Q: The target is an HMA domain-containing protein from Campylobacterota: MQKNVSKTNNGVKISFLGEVQKQNIVQMVQNCATGECECMSDTTKAKIREMRVEGADGNVELNLEGEVSVEEIREALSRSKVLKGE

The starting binder is a nanobody: EVQLVESGGGVVQPGGSLRLSCAASGFTFSKYNMYWYRQAAGIERELIASISTKGRTHYVDSVKGRFTISRDNSENTMYLQMNSLRAEDTGLYYCAALVLRRGPYVSVTSYWGQGTLVTVSS

The two are predicted to dock like this:
């Protein structure tokens, strides 16, 4: 699986390419919202106004709207249990 | 419909205390982290405290030791106990949550209450 994190006008976009299922990205987002995963700090979560999951298996896009940086999102992705082993 | 309703604001002297409440409906409260923000005149809304679904808390330095966030999942209510209030704590206090929405795409969106006013003055 390949991950690409880039800055957008309203936040950060993460593109997931290759061996990735959309449902796994949906689960990661749900876990961050529900607190079942410690991948993002509470400070980072508080800056997010919206997370949208789009695309299909093999080509998933996660759009984060908010005052977040590419660097803090890369760090959060490195800690995600849903993405480990993928 | 997701609704968050704050209450408990008022006028208080410096050194006084207030307890704010945030009543939640339209989502499974116990499954979401909750946040308190405040907004003083002329300033952007700032995060002041958060509480996770497991009860872990975070505070900004300006309120640590004076404010305590808590939640009661059986009542779908979050609280903010504010002690040793100062003039700079004056502002509009909001509760917030990031809530899952299902629609044309899966999203998680921030929801906010209308706020409750806290005024600290002599």
């Amino acid at each position: 699986m390949q991950k690409n994190v880039s800055k957008t006008n309203n936040g950060v976009k993460i593109s997931f390419l290759g061996e990735v299922q959309k449902q796994n990205i949906v689960q990661m987002v749900q876990n961050c919202a529900t607190g079942e995963c410690e991948c993002m700090s509470d400070t980072t979560k508080a800056k997010i106004r919206e997370m949208r999951v789009e695309g299909a298996d093999g080509n998933v896009e996660l759009n984060l709207e908010g005052e977040v940086s590419v660097e803090e999102i890369r760090e959060a992705l490195s800690r995600s249990k849903v993405l480990k082993g993928e | 419909e997701v609704q968050l309703v704050e209450s408990g604001g008022g006028v208080v002297q410096p050194g006084g205390s207030l307890r704010l409440s945030c009543a939640a409906s339209g989502f499974t409260f116990s499954k979401y982290n909750m946040y308190w923000y405040r907004q003083a005149a002329g300033i952007e809304r700032e995060l002041i405290a958060s509480i996770s679904t497991k009860g872990r808390t975070h505070y900004v330095d300006s309120v640590k030791g004076r404010f305590t966030i808590s939640r009661d999942n059986s009542e779908n209510t979050m609280y903010l106990q504010m002690n040793s209030l100062r003039a700079e704590d004056t502002g509009l206090y909001y509760c917030a949550a990031l809530v899952l929405r299902r629609g044309p795409y899966v999203s998680v969106t921030s929801y906010w209450g209308q706020g409750t006013l806290v005024t600290v003055s002599s």

Where does it sit?

A: Its CDR3 loop pairs with the target strand from Arg49 to Glu54 and reaches the helical residues Val26, Val29 and Gln30. CDR1 and CDR2 lie around target Ala33 and Thr34, and the framework meets target Ala46. Numbering is sequential along each chain, with no antibody scheme. All structures and outcomes here are predicted, not measured.

Q: Binder Ser110 hydrogen-bonds to the backbone of target Ile48 and Arg49. How does glycine in place of Ser110 affect the favourability of binding?

A: It is predicted to go down. No reliable pose emerges, but losing the hydroxyl and loosening the backbone may undermine the strand pairing.

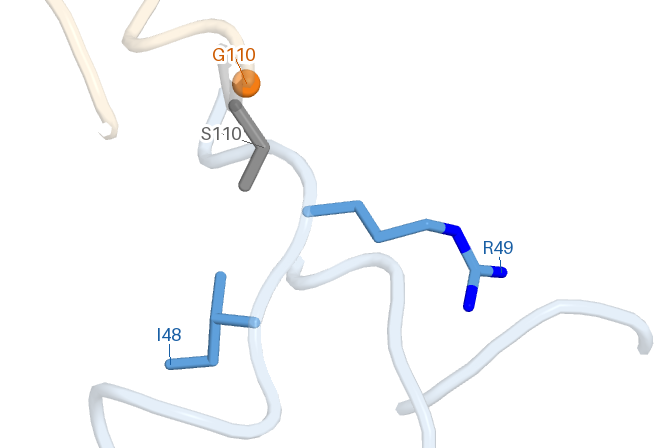
Glycine in place of Ser110 beside target Ile48 and Arg49, with the old side chain gray, the new residue orange and the target blue. Throughout, dashed lines are the polar contacts of just the one model drawn; only those that persist from model to model count as bonds in the text.

Q: Starting from those same contacts, does aspartate in place of Ser110 make a stronger binder?

A: No, a weaker one is predicted, again with an uncertain pose. Although target Arg49 is positive, a carboxylate probably suits the nearby backbone carbonyls poorly.

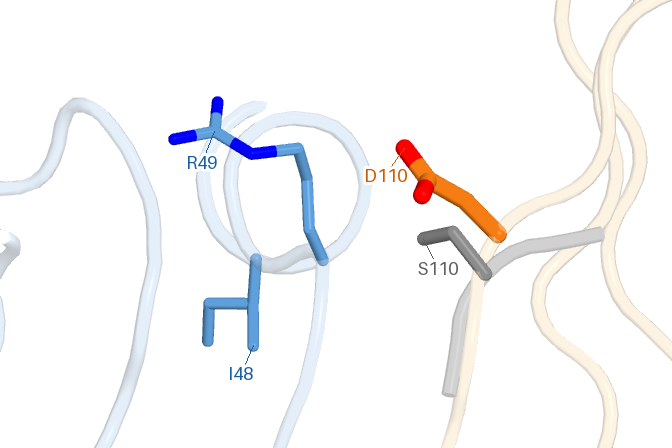
Aspartate in place of Ser110, beside target Ile48 and Arg49.

Q: Binder Tyr105 lies against target Arg52 and Glu54. Can I order glutamate in place of Tyr105 without losing binding?

A: Yes, predicted binding holds steady. The glutamate sits near the like-charged Glu54, while binder Tyr32 gains contact with target Thr34, perhaps compensating. The starting sequence remains the working design.

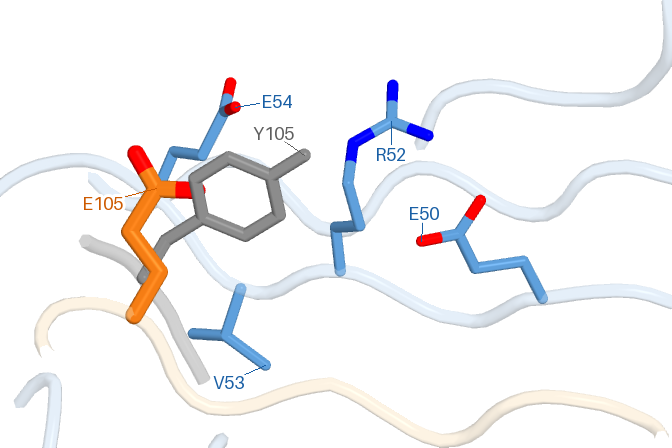
Glutamate in place of Tyr105, near target Arg52 and Glu54.

Q: Binder Asn33 only grazes target Cys32 through Gly35, Asp42 and Lys45. Does alanine in place of Asn33 improve complementarity?

A: Yes, predicted binding improves, and the swap is kept. The alanine forms a backbone hydrogen bond with target Ala33 and rests against Thr34. Binder Ser52 gains target Gly35 and Glu36, though some contacts elsewhere are lost. A small side chain probably lets the backbones approach.

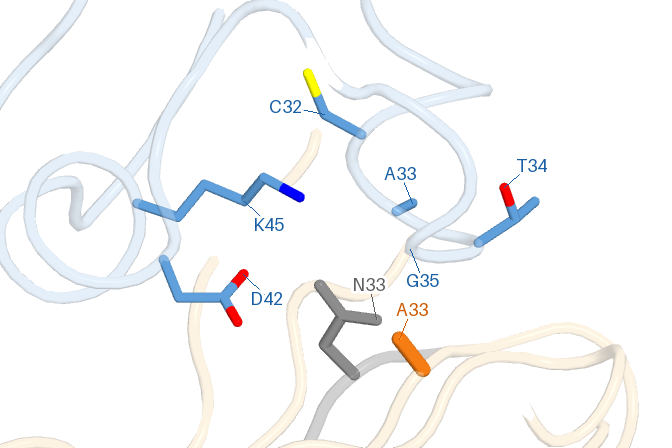
Alanine in place of Asn33, near target Ala33, Thr34 and Gly35.

Q: Given that new backbone bond, is threonine in place of binder Ala33 a downgrade?

A: Yes, a predicted downgrade, so alanine stays. Threonine bonds to the backbone of target Thr34 and Gly35, but alanine's backbone bond disappears, as does binder Thr53's with Thr34. The branched side chain may hold the loops away.

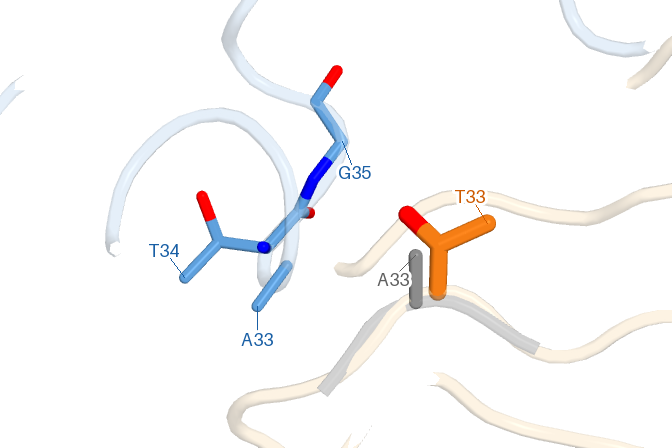
Threonine in place of binder Ala33, beside target Ala33, Thr34 and Gly35.

Q: Binder Thr53 pairs with target Thr34, while binder Val108 pairs with target Met51 and touches Val29. What happens with proline in place of Thr53 and lysine in place of Val108?

A: Predicted binding gets far weaker, with no dependable pose. Proline cannot donate a backbone hydrogen bond, and lysine brings charge to a hydrophobic patch. Either could be responsible.

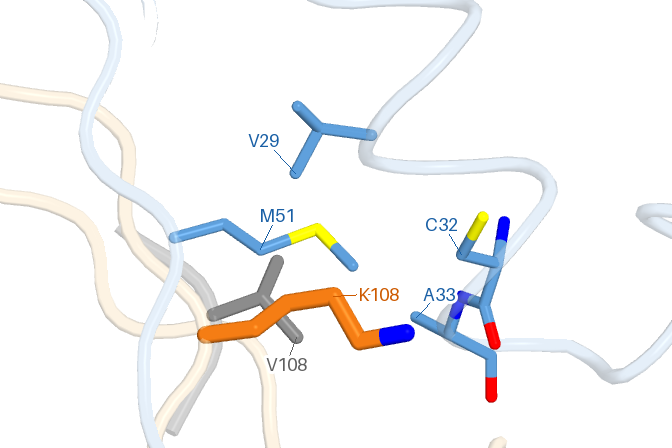
Lysine in place of Val108, near target Val29 and Met51.

Q: Binder Ser52 touches target Gly35 and hydrogen-bonds to Glu36. How does glutamine in place of Ser52 affect the favourability of binding?

A: It is essentially unaffected in the prediction, so serine stays. Glutamine bonds to the Gly35 backbone, but binder Thr53 loses its backbone bond with target Thr34, possibly an even trade.

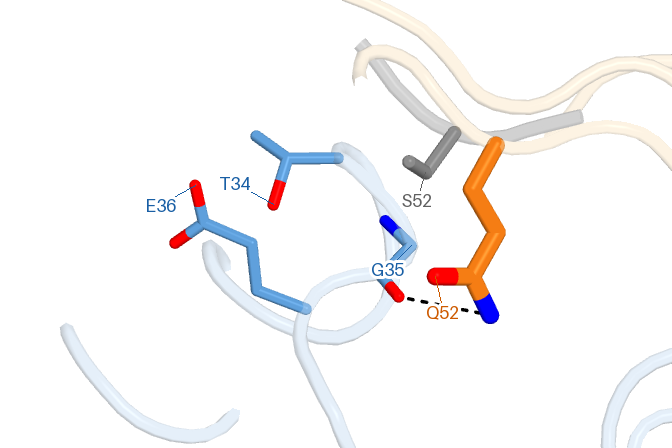
Glutamine in place of Ser52, beside target Thr34, Gly35 and Glu36.

Q: Binder Ser107 rests against target Glu50 and Arg52. Is the variant with threonine in place of Ser107 a stronger binder?

A: Yes, it is predicted to be stronger and becomes the working design. The contacts are unchanged and don't explain the gain. Threonine's preference for extended backbones may steady the paired strand.

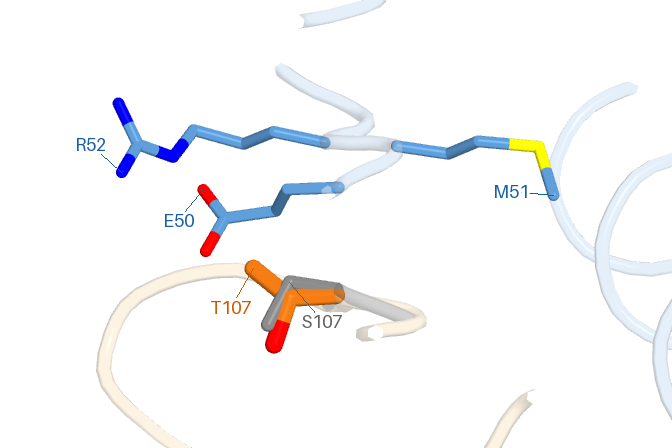
Threonine in place of Ser107, beside target Glu50, Met51 and Arg52.

Q: Binder Tyr35 skims target Cys32, Gly35 and Lys45, and binder Thr107 meets target Glu50 and Arg52. Can I safely order tryptophan in place of Tyr35 with tyrosine in place of Thr107?

A: No, binding is expected to drop. Tryptophan settles against Lys45, while the new tyrosine keeps Arg52 but loses Glu50. Giving up threonine may be the cost, though this round cannot separate the swaps.

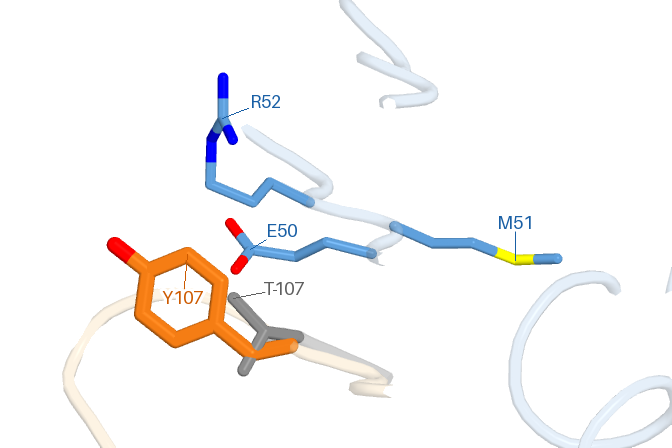
Tyrosine in place of Thr107, beside target Glu50, Met51 and Arg52.

Q: Binder Tyr32 and Leu98 both touch target Ala33. Do phenylalanine in place of Tyr32 and isoleucine in place of Leu98 improve the fit?

A: No, predicted binding worsens sharply. Both still touch that alanine. Binder Ser110 loses a hydrogen bond to the target Arg49 backbone, and binder Arg102 gains one to target Gln30. These shifts don't explain so large a drop, and neither swap can be singled out.

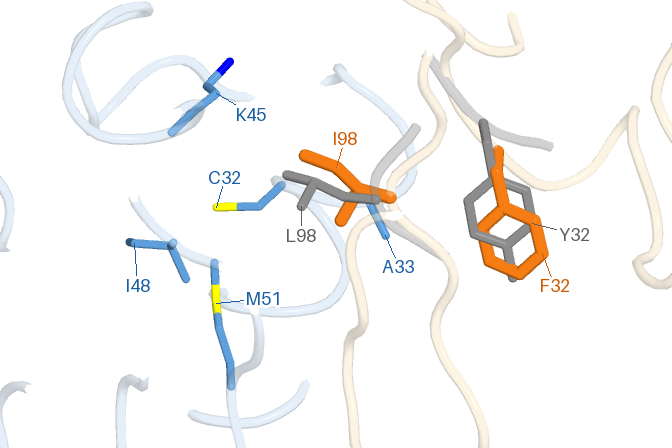
Isoleucine in place of Leu98 and phenylalanine in place of Tyr32, with target Ala33, Lys45 and Met51.

Q: With binder Tyr35 only brushing target Cys32, Gly35 and Lys45, is glutamine in place of Tyr35 a downgrade?

A: No, it is predicted to be a lateral move and is not kept. Glutamine finds no lasting contact, and binder Ser110 loses its side-chain bonds to the target backbone. The ring seems to contribute little.

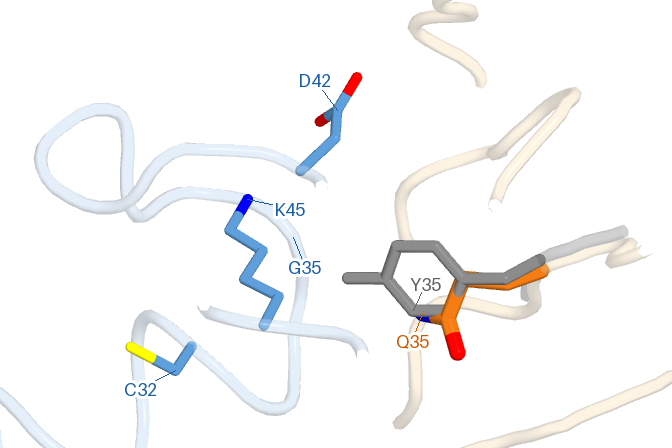
Glutamine in place of Tyr35, with target Cys32, Gly35 and Lys45.

Q: In the working design, Ser110 still bonds to the backbone of target Ile48 and Arg49. What happens with histidine in place of Ser110?

A: Predicted binding improves, and histidine is carried forward. It keeps the Ile48 bond and the backbone pairing with Arg49, and also reaches target Ala46. Unlike glycine or aspartate, it offers a side-chain hydrogen-bond donor and a ring for packing, which may explain the gain.

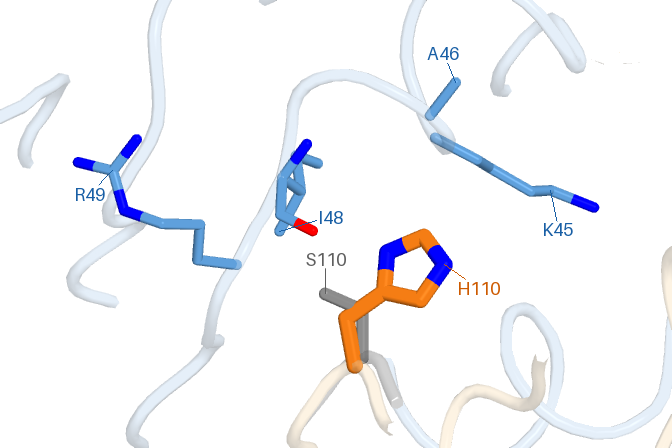
Histidine in place of Ser110, beside target Ala46, Ile48 and Arg49.

Q: Binder Val108 sits against target Val29 and Met51. How does leucine in place of Val108 affect the favourability of binding?

A: Computed binding is about the same, so valine stays. Leucine preserves the Met51 backbone bond and adds target Ala33, while CDR2 gains polar contacts with target Glu36 and Glu38. The patch apparently accepts either aliphatic side chain.

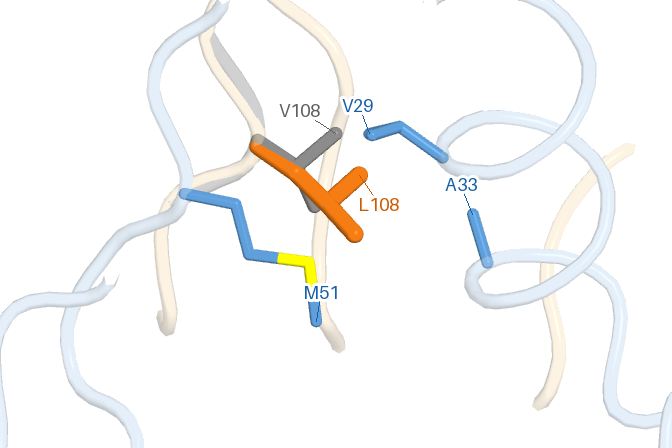
Leucine in place of Val108, with target Val29, Ala33 and Met51.

Q: Binder Arg102 hardly reaches target Val26 and Gln30. Does proline in place of Arg102 make a stronger binder?

A: No, it is modelled as weaker. Proline makes no stable contact, binder Leu100 loses target Gln30, and binder Thr107 loses target Arg52. Its rigid ring may reshape CDR3 and displace those neighbours.

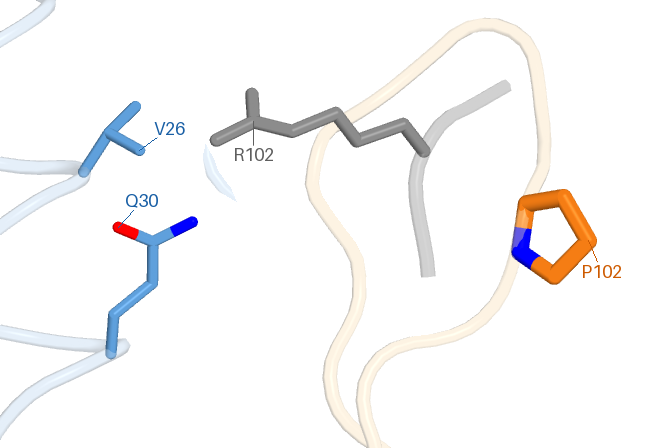
Proline in place of Arg102, near target Val26 and Gln30.

Q: Binder Leu100 touches target Gln30, and binder Thr107 touches target Glu50 and Arg52. Can I order glutamine in place of Leu100 with tryptophan in place of Thr107 without losing binding?

A: No, binding is expected to fall steeply. Glutamine only grazes Gln30, while tryptophan moves onto target Val26, Val29, Gln30 and Val53 and pairs with the Met51 backbone. That suggests a shifted CDR3 strand, though neither swap is isolated.

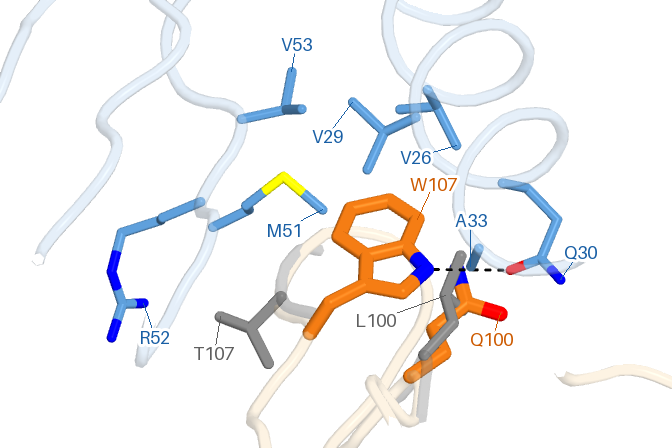
Tryptophan in place of Thr107 and glutamine in place of Leu100, with target Val29, Gln30 and Met51.

Q: Binder Val106 touches target Val26 and pairs with the Val53 backbone. Does methionine in place of Val106 improve complementarity?

A: No, predicted binding is far worse. Methionine keeps the pairing and spreads onto target Val29 and Gln30, but binder Leu100 loses Gln30 and binder His110 loses target Ala46. The longer, unbranched chain may crowd the helix and shift the loop.

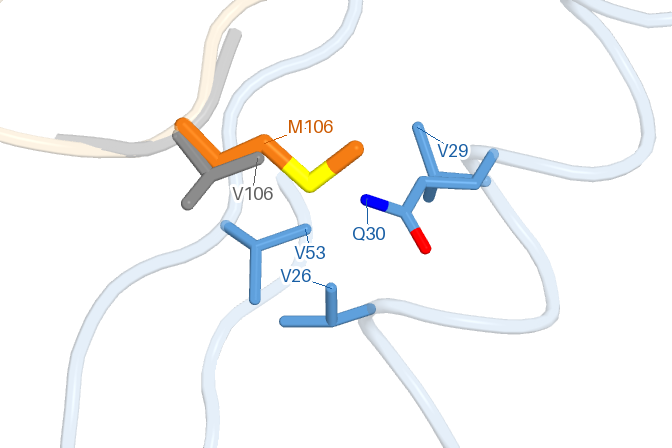
Methionine in place of Val106, with target Val26, Val29, Gln30 and Val53.

Q: Binder Tyr35 skims target Cys32 and Lys45, and binder Thr53 pairs with target Thr34. Is methionine in place of Tyr35 with glutamine in place of Thr53 a downgrade?

A: No, a predicted upgrade, and both join the working design. Methionine has no steady target partner, glutamine keeps the Thr34 contacts, and binder Arg102 gains a hydrogen bond to target Gln30. The benefit may be indirect, and neither swap can take sole credit.

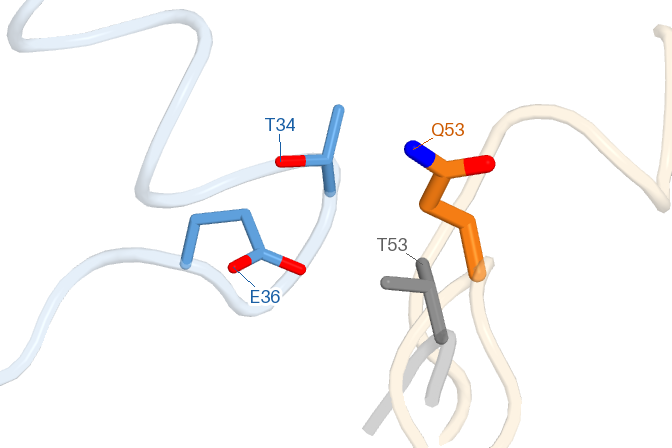
Glutamine in place of Thr53, near target Thr34 and Glu36.

Q: Binder Ala33 pairs with target Ala33 and touches Thr34. What happens with tyrosine in place of binder Ala33?

A: Predicted binding gets weaker, although tyrosine keeps the backbone bond, reaches target Gly35 and Lys45, and hydrogen-bonds to Asp42. The contacts don't explain the loss, but asparagine and threonine also trail alanine, suggesting limited room.

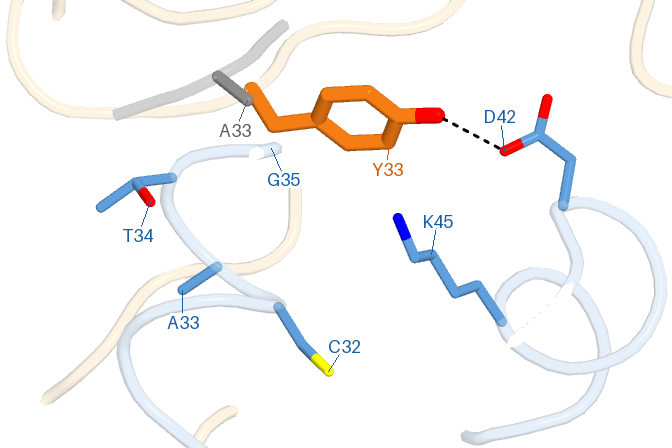
Tyrosine in place of binder Ala33, with target Thr34, Asp42 and Lys45.

Q: Binder Ser52 now touches just target Gly35. How does threonine in place of Ser52 affect the favourability of binding?

A: No real change is predicted, so serine stays. Threonine also touches Gly35, while binder Arg102 loses its bond to target Gln30. As with glutamine, this position seems tolerant.

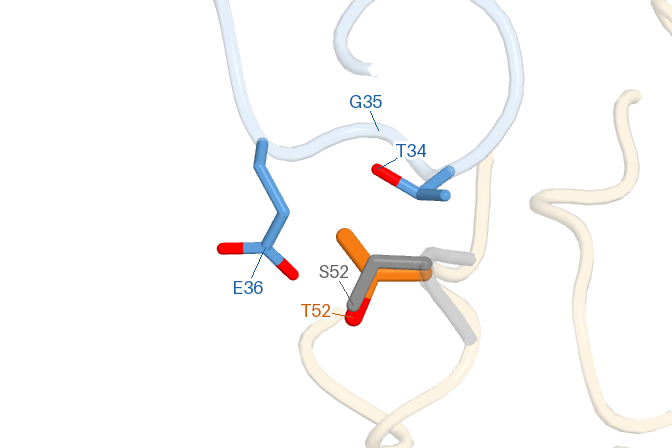
Threonine in place of Ser52, beside target Thr34, Gly35 and Glu36.

Q: Which design comes out best overall?

A: The one carrying Ala33, Met35, Gln53, Thr107 and His110. Its interface is confidently modelled, and it is predicted to bind far better than the start: EVQLVESGGGVVQPGGSLRLSCAASGFTFSKYAMMWYRQAAGIERELIASISQKGRTHYVDSVKGRFTISRDNSENTMYLQMNSLRAEDTGLYYCAALVLRRGPYVTVTHYWGQGTLVTVSS

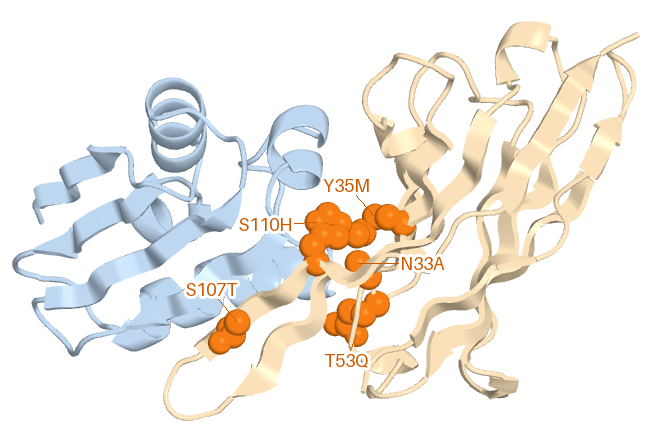
The final complex, with the target pale blue, the binder pale orange and side chains that differ from the start as orange spheres.

Q: What does this target want from a binder?

A: The predictions favour a CDR3 strand whose positions 106, 108 and 110 pair with the backbone of target Val53, Met51 and Arg49. They prefer valine at 106, threonine at 107, valine or leucine at 108 and histidine at 110, with binder Leu98 and Leu100 packing against the helices.

A second anchor pairs binder positions 33 and 53 with the backbone of target Ala33 and Thr34. A small alanine is favoured at 33, and glutamine at 53 does well together with methionine at 35. Binder positions 52 and 105 tolerate the swaps tried.

The predictions disfavour larger residues at binder 33, proline at 102, methionine at 106, and glycine or aspartate at 110. Proline at 53, lysine at 108, aromatics at 107 and the swaps at 32, 98 and 100 are suspect, but appear only in pairs. Extra contacts alone do not reliably improve predicted binding, and side chains that support the backbone pairing seem to matter more.